# Substitutions in a minibinder against a PadR-domain protein

The target was the transcription regulator PadR N-terminal domain-containing protein from Bacillota.

Target sequence: MRDNTKSGALTEVTFYILLSLYTPRHGYAVMQFIEDKTKGQLLLGAGTLYGALTSLEKKGWITPYGDLEKRKKEYCITPQGKEIAEKELARLHELVNIADTIIGGAYE

Starting binder sequence: ENKEDAFMVELTDKNGETLYGAVKMVKSGSTLTVKLNIAKEGSDYNDYVVSKEAVFDVEEGEEVSDEEEDLAVDLAKEAVQ

Co-folded model of the target and the binder:
């Protein structure tokens, strides 16, 4: 499934990866972060994660961090990646507001 | 108390195919347990081409050392050949 700014929405996996990389982390730590935050409901395989990290780096949303010759290569979100995450957060807030109106009743 | 370390490595098998290994290490005193889960790009969760565990006697310490990480990487490289 593709993520790009043209659609205006990120996949759940992409959003969690971006969020995890507000702090520099290597790939395994990203997997652990997502498993922790979702209480095991979203589990990424190693191969899927590497594909996603490669794609996000090519888009310029994340970048290698620190000593690039380290065995445990770390990544960190870029200013462009933060803009993407902030737009997604805003989109989700609007979606929740709409859902609250319909599900919770228009008079609330 | 057990000390854990974990990281991922990019690997190349004997045919030149790229694989990705998830390496988990648990150190308890002088015992180092290494678990390898190695997968193809894009594979589903738990869809591993290699899943193995090895136990080593190592120099006692609270943290996993760089040399112990090297040992785990060598194990992973060997496992995909």
């Amino acid at each position: 499934m593709r993520d790009n700014t043209k659609s205006g929405a990120l996949t759940e996996v992409t959003f969690y990866i971006l969020l995890s990389l507000y702090t520099p982390r290597h790939g395994y730590a990203v997997m652990q972060f997502i498993e922790d935050k979702t209480k095991g409901q979203l589990l990424l395989g190693a191969g899927t994660l590497y594909g996603a990290l490669t794609s996000l780096e090519k888009k310029g949303w994340i970048t290698p961090y620190g000593d690039l010759e380290k065995r445990k290569k770390e990544y960190c979100i870029t200013p462009q990646g933060k803009e993407i995450a902030e737009k997604e957060l805003a989109r989700l807030h609007e979606l929740v507001n709409i859902a609250d109106t319909i599900i919770g009743g228009a008079y609330e | 108390e057990n000390k854990e370390d974990a990281f991922m490595v990019e690997l190349t098998d004997k045919n030149g195919e790229t694989l990705y290994g998830a390496v988990k290490m648990v150190k308890s005193g002088s015992t180092l347990t290494v678990k390898l889960n190695i997968a193809k790009e894009g594979s589903d969760y738990n869809d591993y081409v290699v899943s193995k565990e090895a136990v080593f006697d190592v120099e006692e310490g609270e943290e996993v050392s760089d040399e112990e990480e090297d040992l785990a990487v060598d194990l992973a490289k060997e496992a995909v050949q």

All structures and outcomes described here were computational predictions, and none was measured experimentally.

## 1. A6->F and G42->Q

If A6->F and G42->Q were made in the binder, binding to the target would probably be compromised, according to the prediction. The substitutions put an aromatic ring on the first strand and replaced a flexible loop glycine with a polar side chain. Neither the starting binder nor the variant could be placed reliably on the target, so contacts offered no explanation. The starting binder remained the parent sequence.

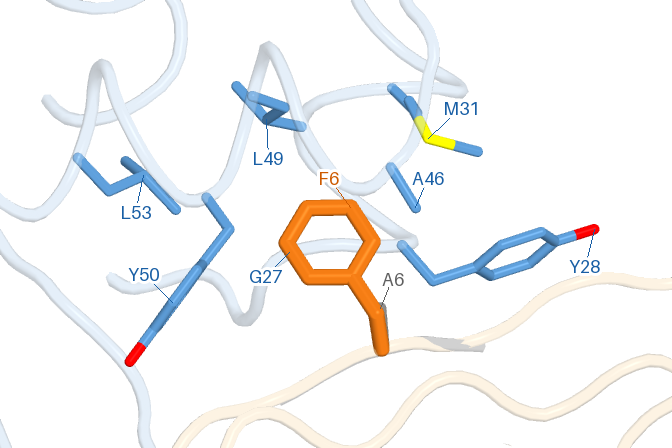
Binder A6->F near target Y28, M31 and Y50, with the old binder laid onto the new pose, the old side chain in gray, the new one in orange and target residues in blue. The close-ups each come from a single predicted structure, whose polar contacts are dashed; some don't hold up in repeat predictions, and the text doesn't count them.

## 2. E69->F

Put simply, E69->F was predicted to leave the binder sticking to the target much as before. Exchanging an acid for an aromatic ring on the first helix was a substantial chemical change, but the binding mode was uncertain with either residue, so little could be learned about this position. The substitution was not kept.

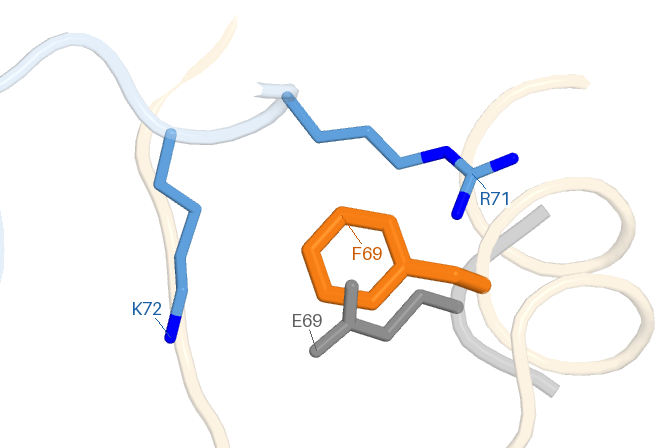
Binder E69->F beside target R71 and K72.

## 3. G42->S and D70->E

The computed outcome of G42->S with D70->E was a loss of binding to the target. Serine added a small hydroxyl side chain to the binder loop, while glutamate lengthened an acid on the first helix. Without a dependable arrangement of either complex, the loss could not be traced to a contact, and the parent sequence was retained.

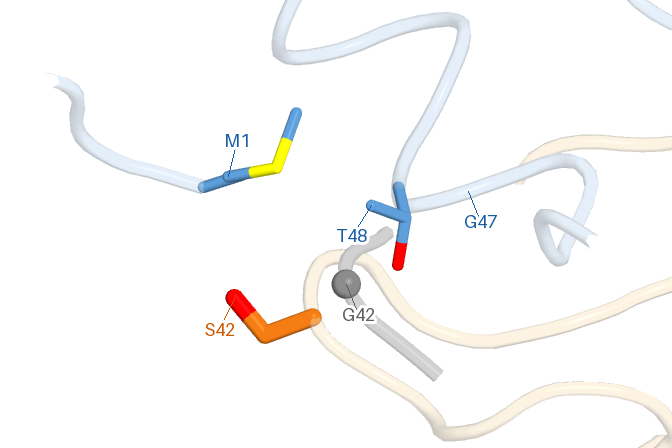
Binder G42->S with target M1, G47 and T48.

## 4. Y45->I and D70->E

When Y45->I and D70->E were applied, the binder's hold on the target was expected to weaken. A branched aliphatic residue replaced the loop tyrosine, and the helix acid was again extended. Placement on the target remained unresolved. D70->E had now appeared in two unfavorable pairs, but neither isolated its effect. Both substitutions were discarded.

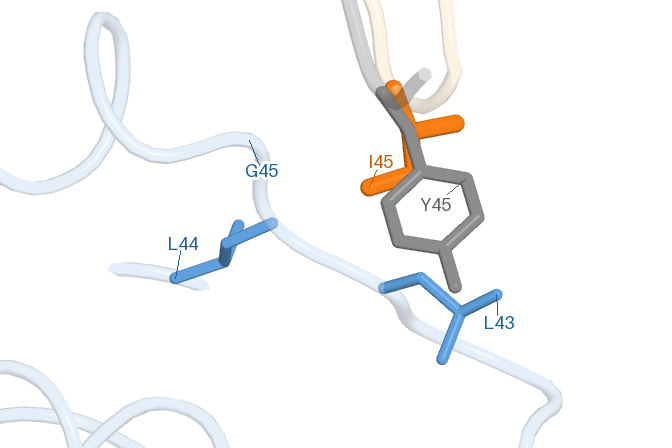
Binder Y45->I near target L43, L44 and G45.

## 5. F7->G and E69->R

In models of the complex, the variant carrying F7->G and E69->R bound less favorably than the parent sequence. The binder lost an aromatic side chain from its first strand, and a charge on its first helix was reversed. Neither structure was certain enough to show which change mattered, and the starting sequence stayed in place.

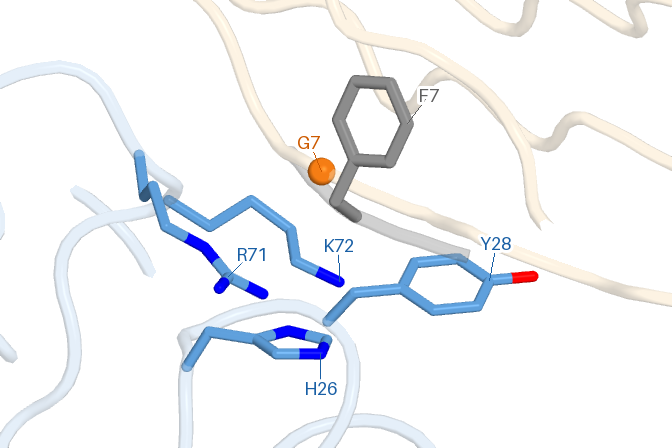
Binder F7->G with target H26, Y28, R71 and K72.

## 6. S43->A and D66->E

If S43->A and D66->E were made, the prediction indicated, binding would probably be improved. The binder now adopted a well-defined position, with the backbone of its loop residue A43 hydrogen-bonded to target T48. Binder E66, on the first helix, made no persistent target contact.

Because the hydrogen bond used the backbone, alanine may have acted by favoring a suitable loop shape. Glutamate also generally suits a helix better than aspartate, so either substitution could have contributed. Both entered the parent sequence.

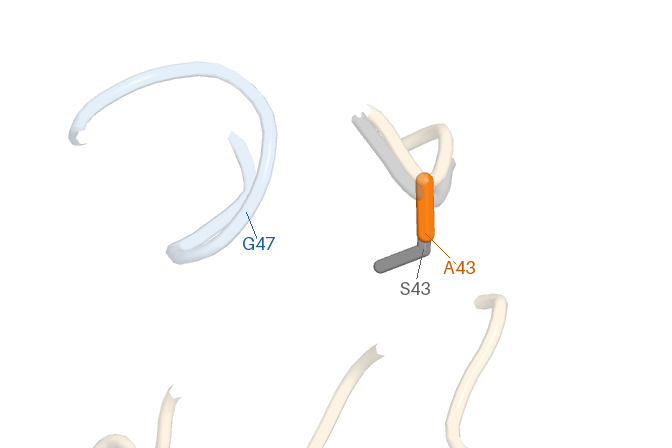
Binder S43->A beside target G47.

## 7. F7->W

Put simply, F7->W made the modelled binder stick to the target less tightly. In the parent sequence, F7 on the first strand rested against target loop residues R71 and K72, whose long, positively charged side chains can pair well with an aromatic ring. With tryptophan, the binding mode became uncertain. The larger ring may have fitted poorly, suggesting that aromatic character alone was insufficient. F7 was retained.

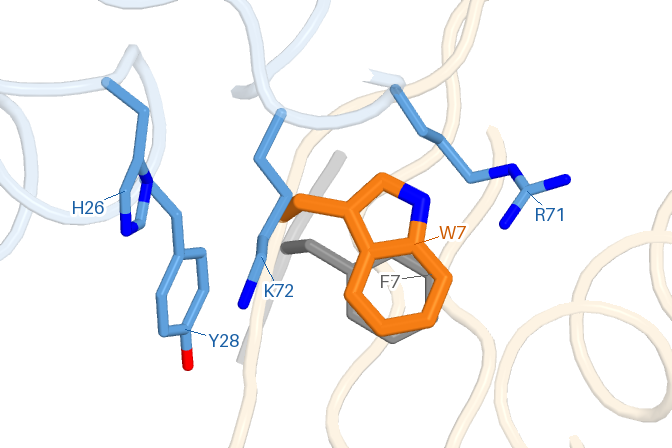
Binder F7->W near target H26, Y28, R71 and K72.

## 8. Y45->K

The predicted outcome of Y45->K was a large loss of binding to the target. Binder loop residue Y45 had lain against target L43, whereas the lysine variant had no reliable placement. A flexible, charged side chain was probably a poor replacement for the broad ring that covered this nonpolar residue. The parent sequence kept Y45.

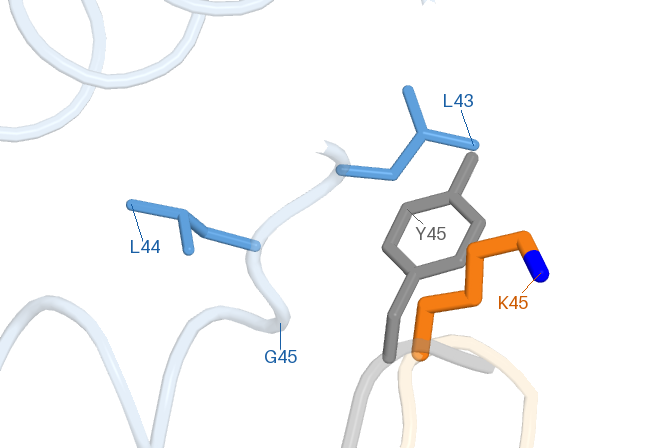
Binder Y45->K with target L43, L44 and G45.

## 9. A6->H and F7->E

When A6->H and F7->E were applied, association with the target was expected to weaken sharply. Binder A6 had sat against target Y28, and binder F7 against target R71 and K72, but the variant's orientation could not be established. Although glutamate might seem a natural partner for those basic residues, it removed the ring surface, while histidine may have crowded target Y28. The effects were not separated, and neither substitution was kept.

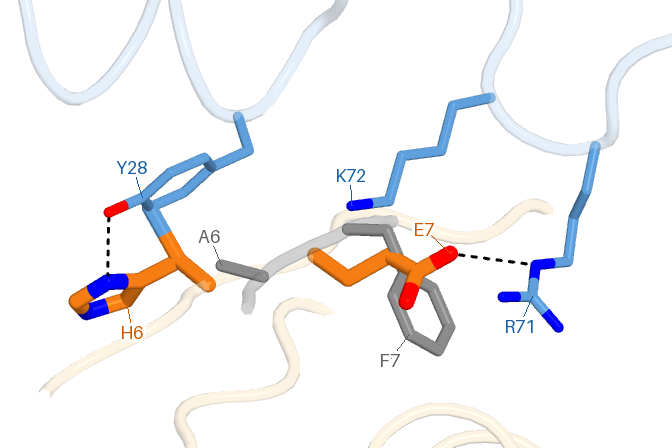
Binder A6->H and F7->E near target Y28, R71 and K72.

## 10. A6->I and Y45->G

In the computed complex, the variant with A6->I and Y45->G bound far less favorably than the parent sequence. It added branched bulk where binder A6 had met target Y28 and removed the ring that had covered target L43. No trustworthy binding mode remained. Crowding on the strand, lost packing in the loop or both could have been responsible, and the variant was set aside.

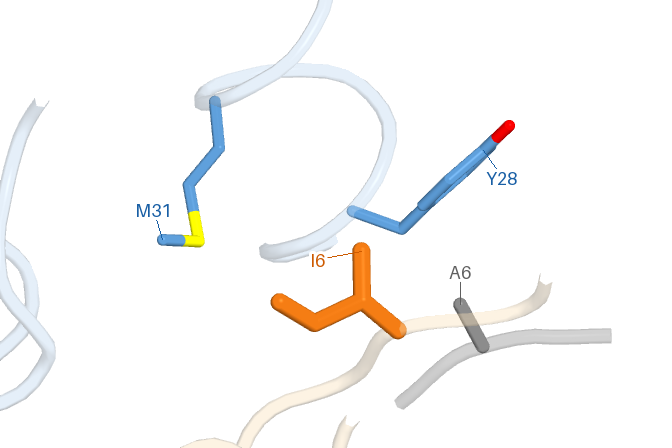
Binder A6->I beside target Y28 and M31.

## 11. Y20->M

If Y20->M were made, binding would probably be compromised, as judged by the prediction. Y20, on the binder's second strand, had packed against target helix residues A46, G47 and Y50. With methionine, the complex was poorly defined. A flat ring plausibly covered the small alanine and glycine and met the target tyrosine better than a flexible thioether chain could. Y20 was retained.

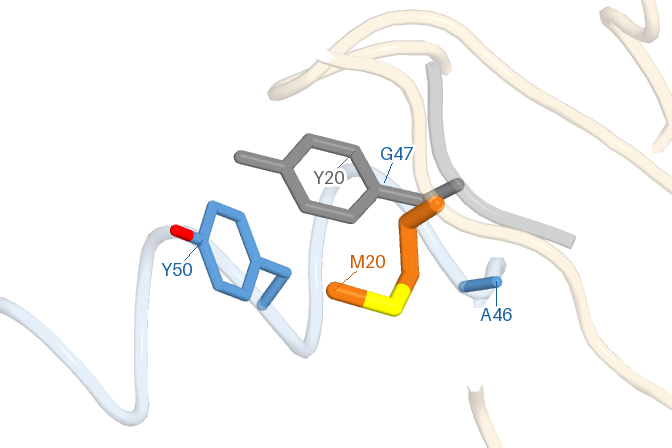
Binder Y20->M with target A46, G47 and Y50.

## 12. A6->G

Put simply, A6->G was predicted to make the binder stick more tightly. Alanine on the first strand had pressed against target Y28, whereas glycine only grazed target H26, Y28 and K72. Added packing at this position therefore did not explain the gain. Removing the methyl group may have relieved crowding or let the strand adjust to the target surface. G6 was carried forward.

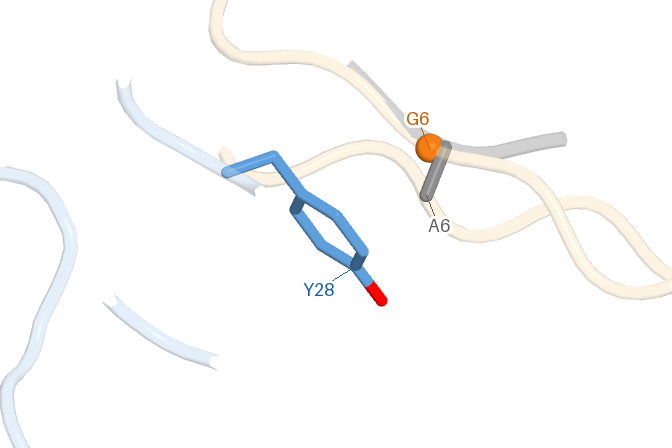
Binder A6->G beside target Y28.

## 13. F7->R

The modelled outcome of F7->R was a loss of binding to the target. Phenylalanine had packed against target R71 and K72. Arginine still lay against K72 and formed a hydrogen bond to the backbone of R71, but it also brought a positive charge close to that of R71.

Elsewhere, binder E4 gained a hydrogen bond to target Y28, and the backbones of binder G6 and E66 gained hydrogen bonds to target K72 and R71, respectively. Binder E69 lost its salt bridge with target K72, and binder V73 lost its packing against target R71. Repulsion and these losses apparently outweighed the new hydrogen bonds. F7 stayed.

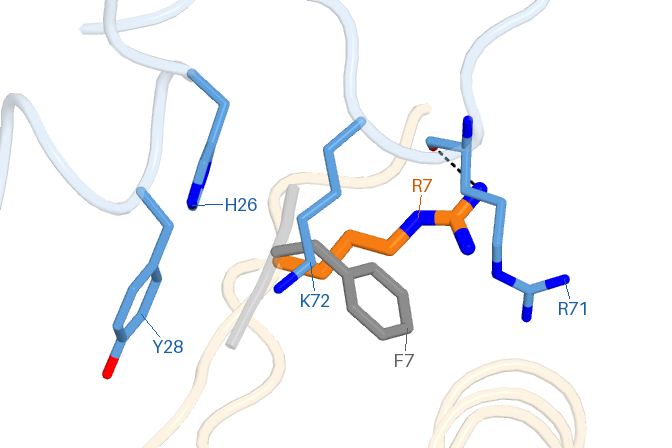
Binder F7->R with target H26, Y28, R71 and K72.

## 14. V23->I and D74->E

When V23->I and D74->E were applied, binding was expected to persist essentially unchanged. Binder position 23, on the second strand, only brushed target Y28 as either valine or isoleucine, and position 74, on the first helix, had no lasting target contact with either acid. The result was consistent with conservative changes outside the main interface. The pair was not adopted.

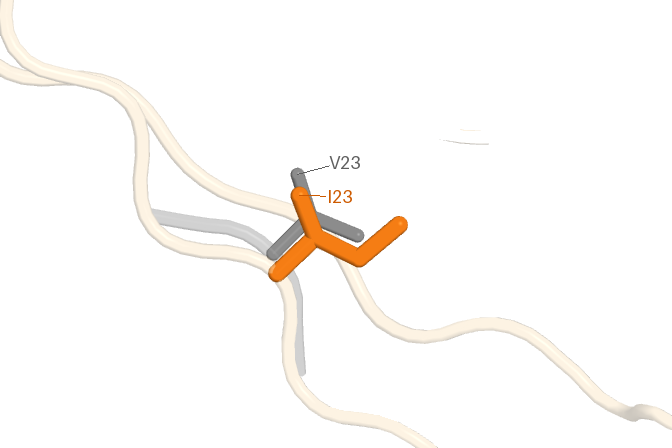
Binder V23->I, with no target residue close enough to be drawn.

## 15. V23->I and A39->Q

In models of the complex, the variant with V23->I and A39->Q bound more favorably than the parent sequence. Binder position 23 again remained marginal to target Y28. On the binder's third strand, A39 had made no stable target contact, but Q39 packed against target G45 and hydrogen-bonded to the backbone of target A46 and G47.

Small residues leave their backbone accessible, and glutamine offers both reach and an amide to engage it. These contacts and the neutral result of variant 14 pointed to Q39 as the likelier cause, although it was not tested alone. Both substitutions were carried forward.

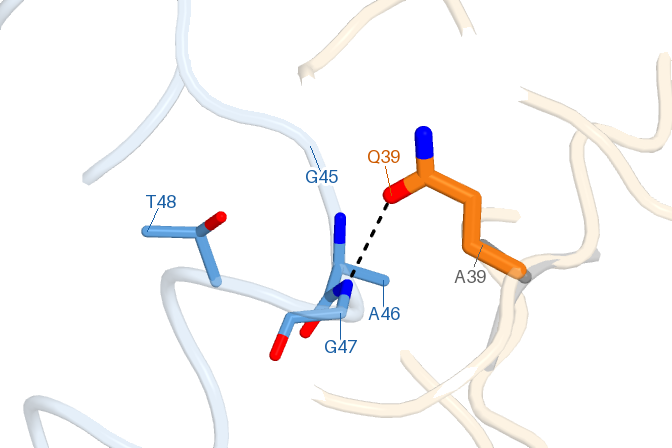
Binder A39->Q near target G45, A46, G47 and T48.

## 16. K3->V and E69->M

If K3->V and E69->M were made, predicted binding would probably be improved. Binder position 3, on the first strand, had no sustained target contact before or after. On the helix, binder E69 had formed salt bridges with target R71 and K72. M69 instead packed against both, and binder E66 gained a salt bridge with R71.

Methionine may have suited the aliphatic stems of these basic residues while a nearby acid took over some charge pairing. An indirect contribution from valine, which favors strands, could not be excluded. Both substitutions joined the parent sequence.

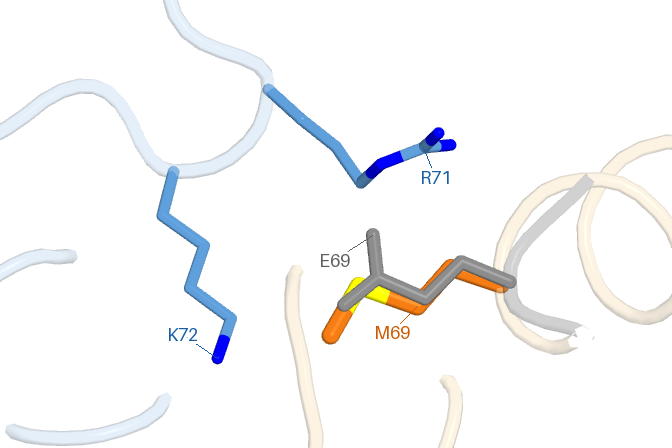
Binder E69->M beside target R71 and K72.

## 17. G6->P

Put simply, G6->P made the binder stick far less tightly in the prediction. Binder G6 had made only glancing contact with target H26, Y28 and K72, yet the proline variant could not be positioned with confidence. Proline adds bulk, restricts the backbone and lacks an amide hydrogen, so it may have distorted the first strand or crowded the target. G6 was retained.

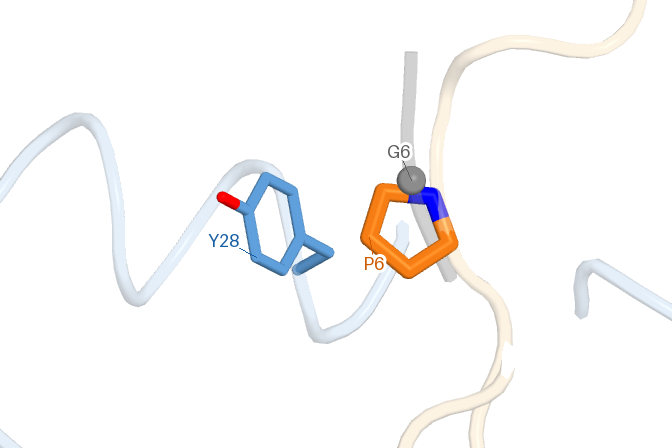
Binder G6->P near target Y28.

## 18. G6->E and I23->T

The computed outcome of G6->E with I23->T was a large loss of binding. Where glycine had only skimmed the surface, binder E6 packed against target H26 and Y28, while binder T23, like isoleucine, scarcely reached Y28. Binder V73 gained packing against target R71, but binder M69 lost its packing against target K72.

A side chain at position 6 may have shifted the binder unfavorably, in keeping with the other variants there, although the more polar threonine could also have contributed. Neither substitution was kept.

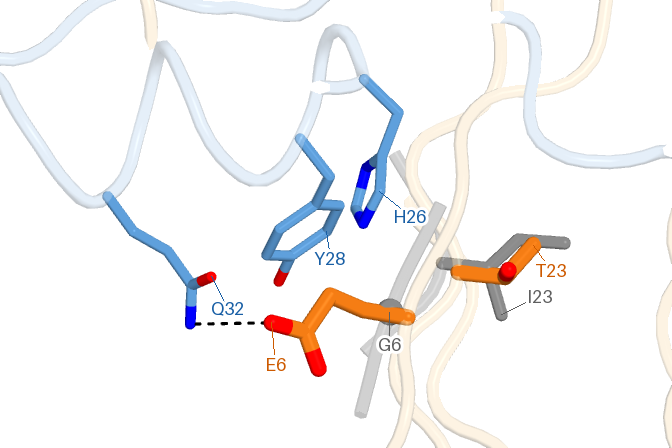
Binder G6->E and I23->T with target H26, Y28 and Q32.

## 19. K40->H

When K40->H was applied, the binder's hold on the target was expected to stay about the same. Both lysine and histidine at this loop position made only slight contact with target G47, which suggested that neither side chain contributed much to the interface. The parent sequence was left unchanged.

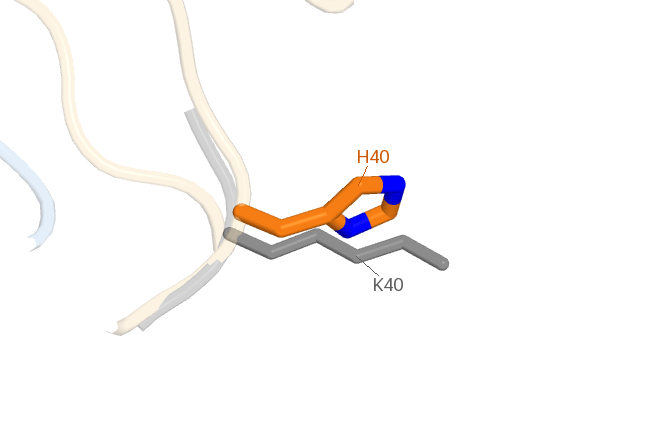
Binder K40->H, with no target residue near enough to be shown.

## Final design and the target's preferences

The best design was variant 16, which carried K3->V, A6->G, V23->I, A39->Q, S43->A, D66->E and E69->M. It was predicted to bind far better than the starting binder, through a confidently modelled interface.

Final binder sequence: ENVEDGFMVELTDKNGETLYGAIKMVKSGSTLTVKLNIQKEGADYNDYVVSKEAVFDVEEGEEVSEEEMDLAVDLAKEAVQ

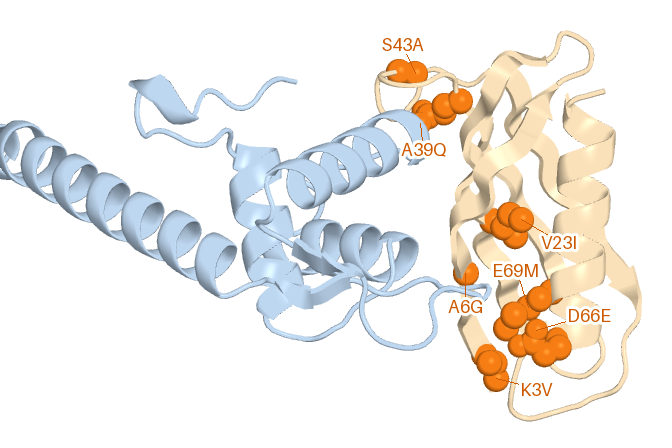
The whole final complex, with the target in pale blue, the binder in pale orange and side chains that differ from the start as orange spheres.

Around target R71 and K72, the predictions favored nonpolar packing flanked by acids. Binder F7 and M69 lay against both residues, while binder D5 formed a salt bridge with K72, and binder E66 and D70 did so with R71. Near target Y28, which binder K24 packed against, the preferred residue at binder position 6 was glycine.

Along target residues L43 to Y50, the predictions favored aromatic surfaces and hydrogen bonds involving backbone. Binder Y45 covered target L43 and L44, and binder Y20 covered target A46, G47 and Y50. The amide of binder Q39 reached the backbone of target A46 and G47, and the backbones of the small binder residues G42 and A43 bonded to target G47 and T48, respectively. Binder M8 packed against target G27, M31, A46 and L49, and binder E10 hydrogen-bonded to target Y50, although these positions, like binder D5 and K24, were never varied.

The predictions argued against proline or added bulk at binder position 6, tryptophan or a positive charge at position 7, and loss of the rings at positions 20 and 45. The evidence on bulk at position 6 came partly from paired substitutions, but even alanine was less favorable than glycine. Overall, they favored a binder that left room at target Y28, kept its aromatic packing and met the target's basic loop with both nonpolar and acidic side chains.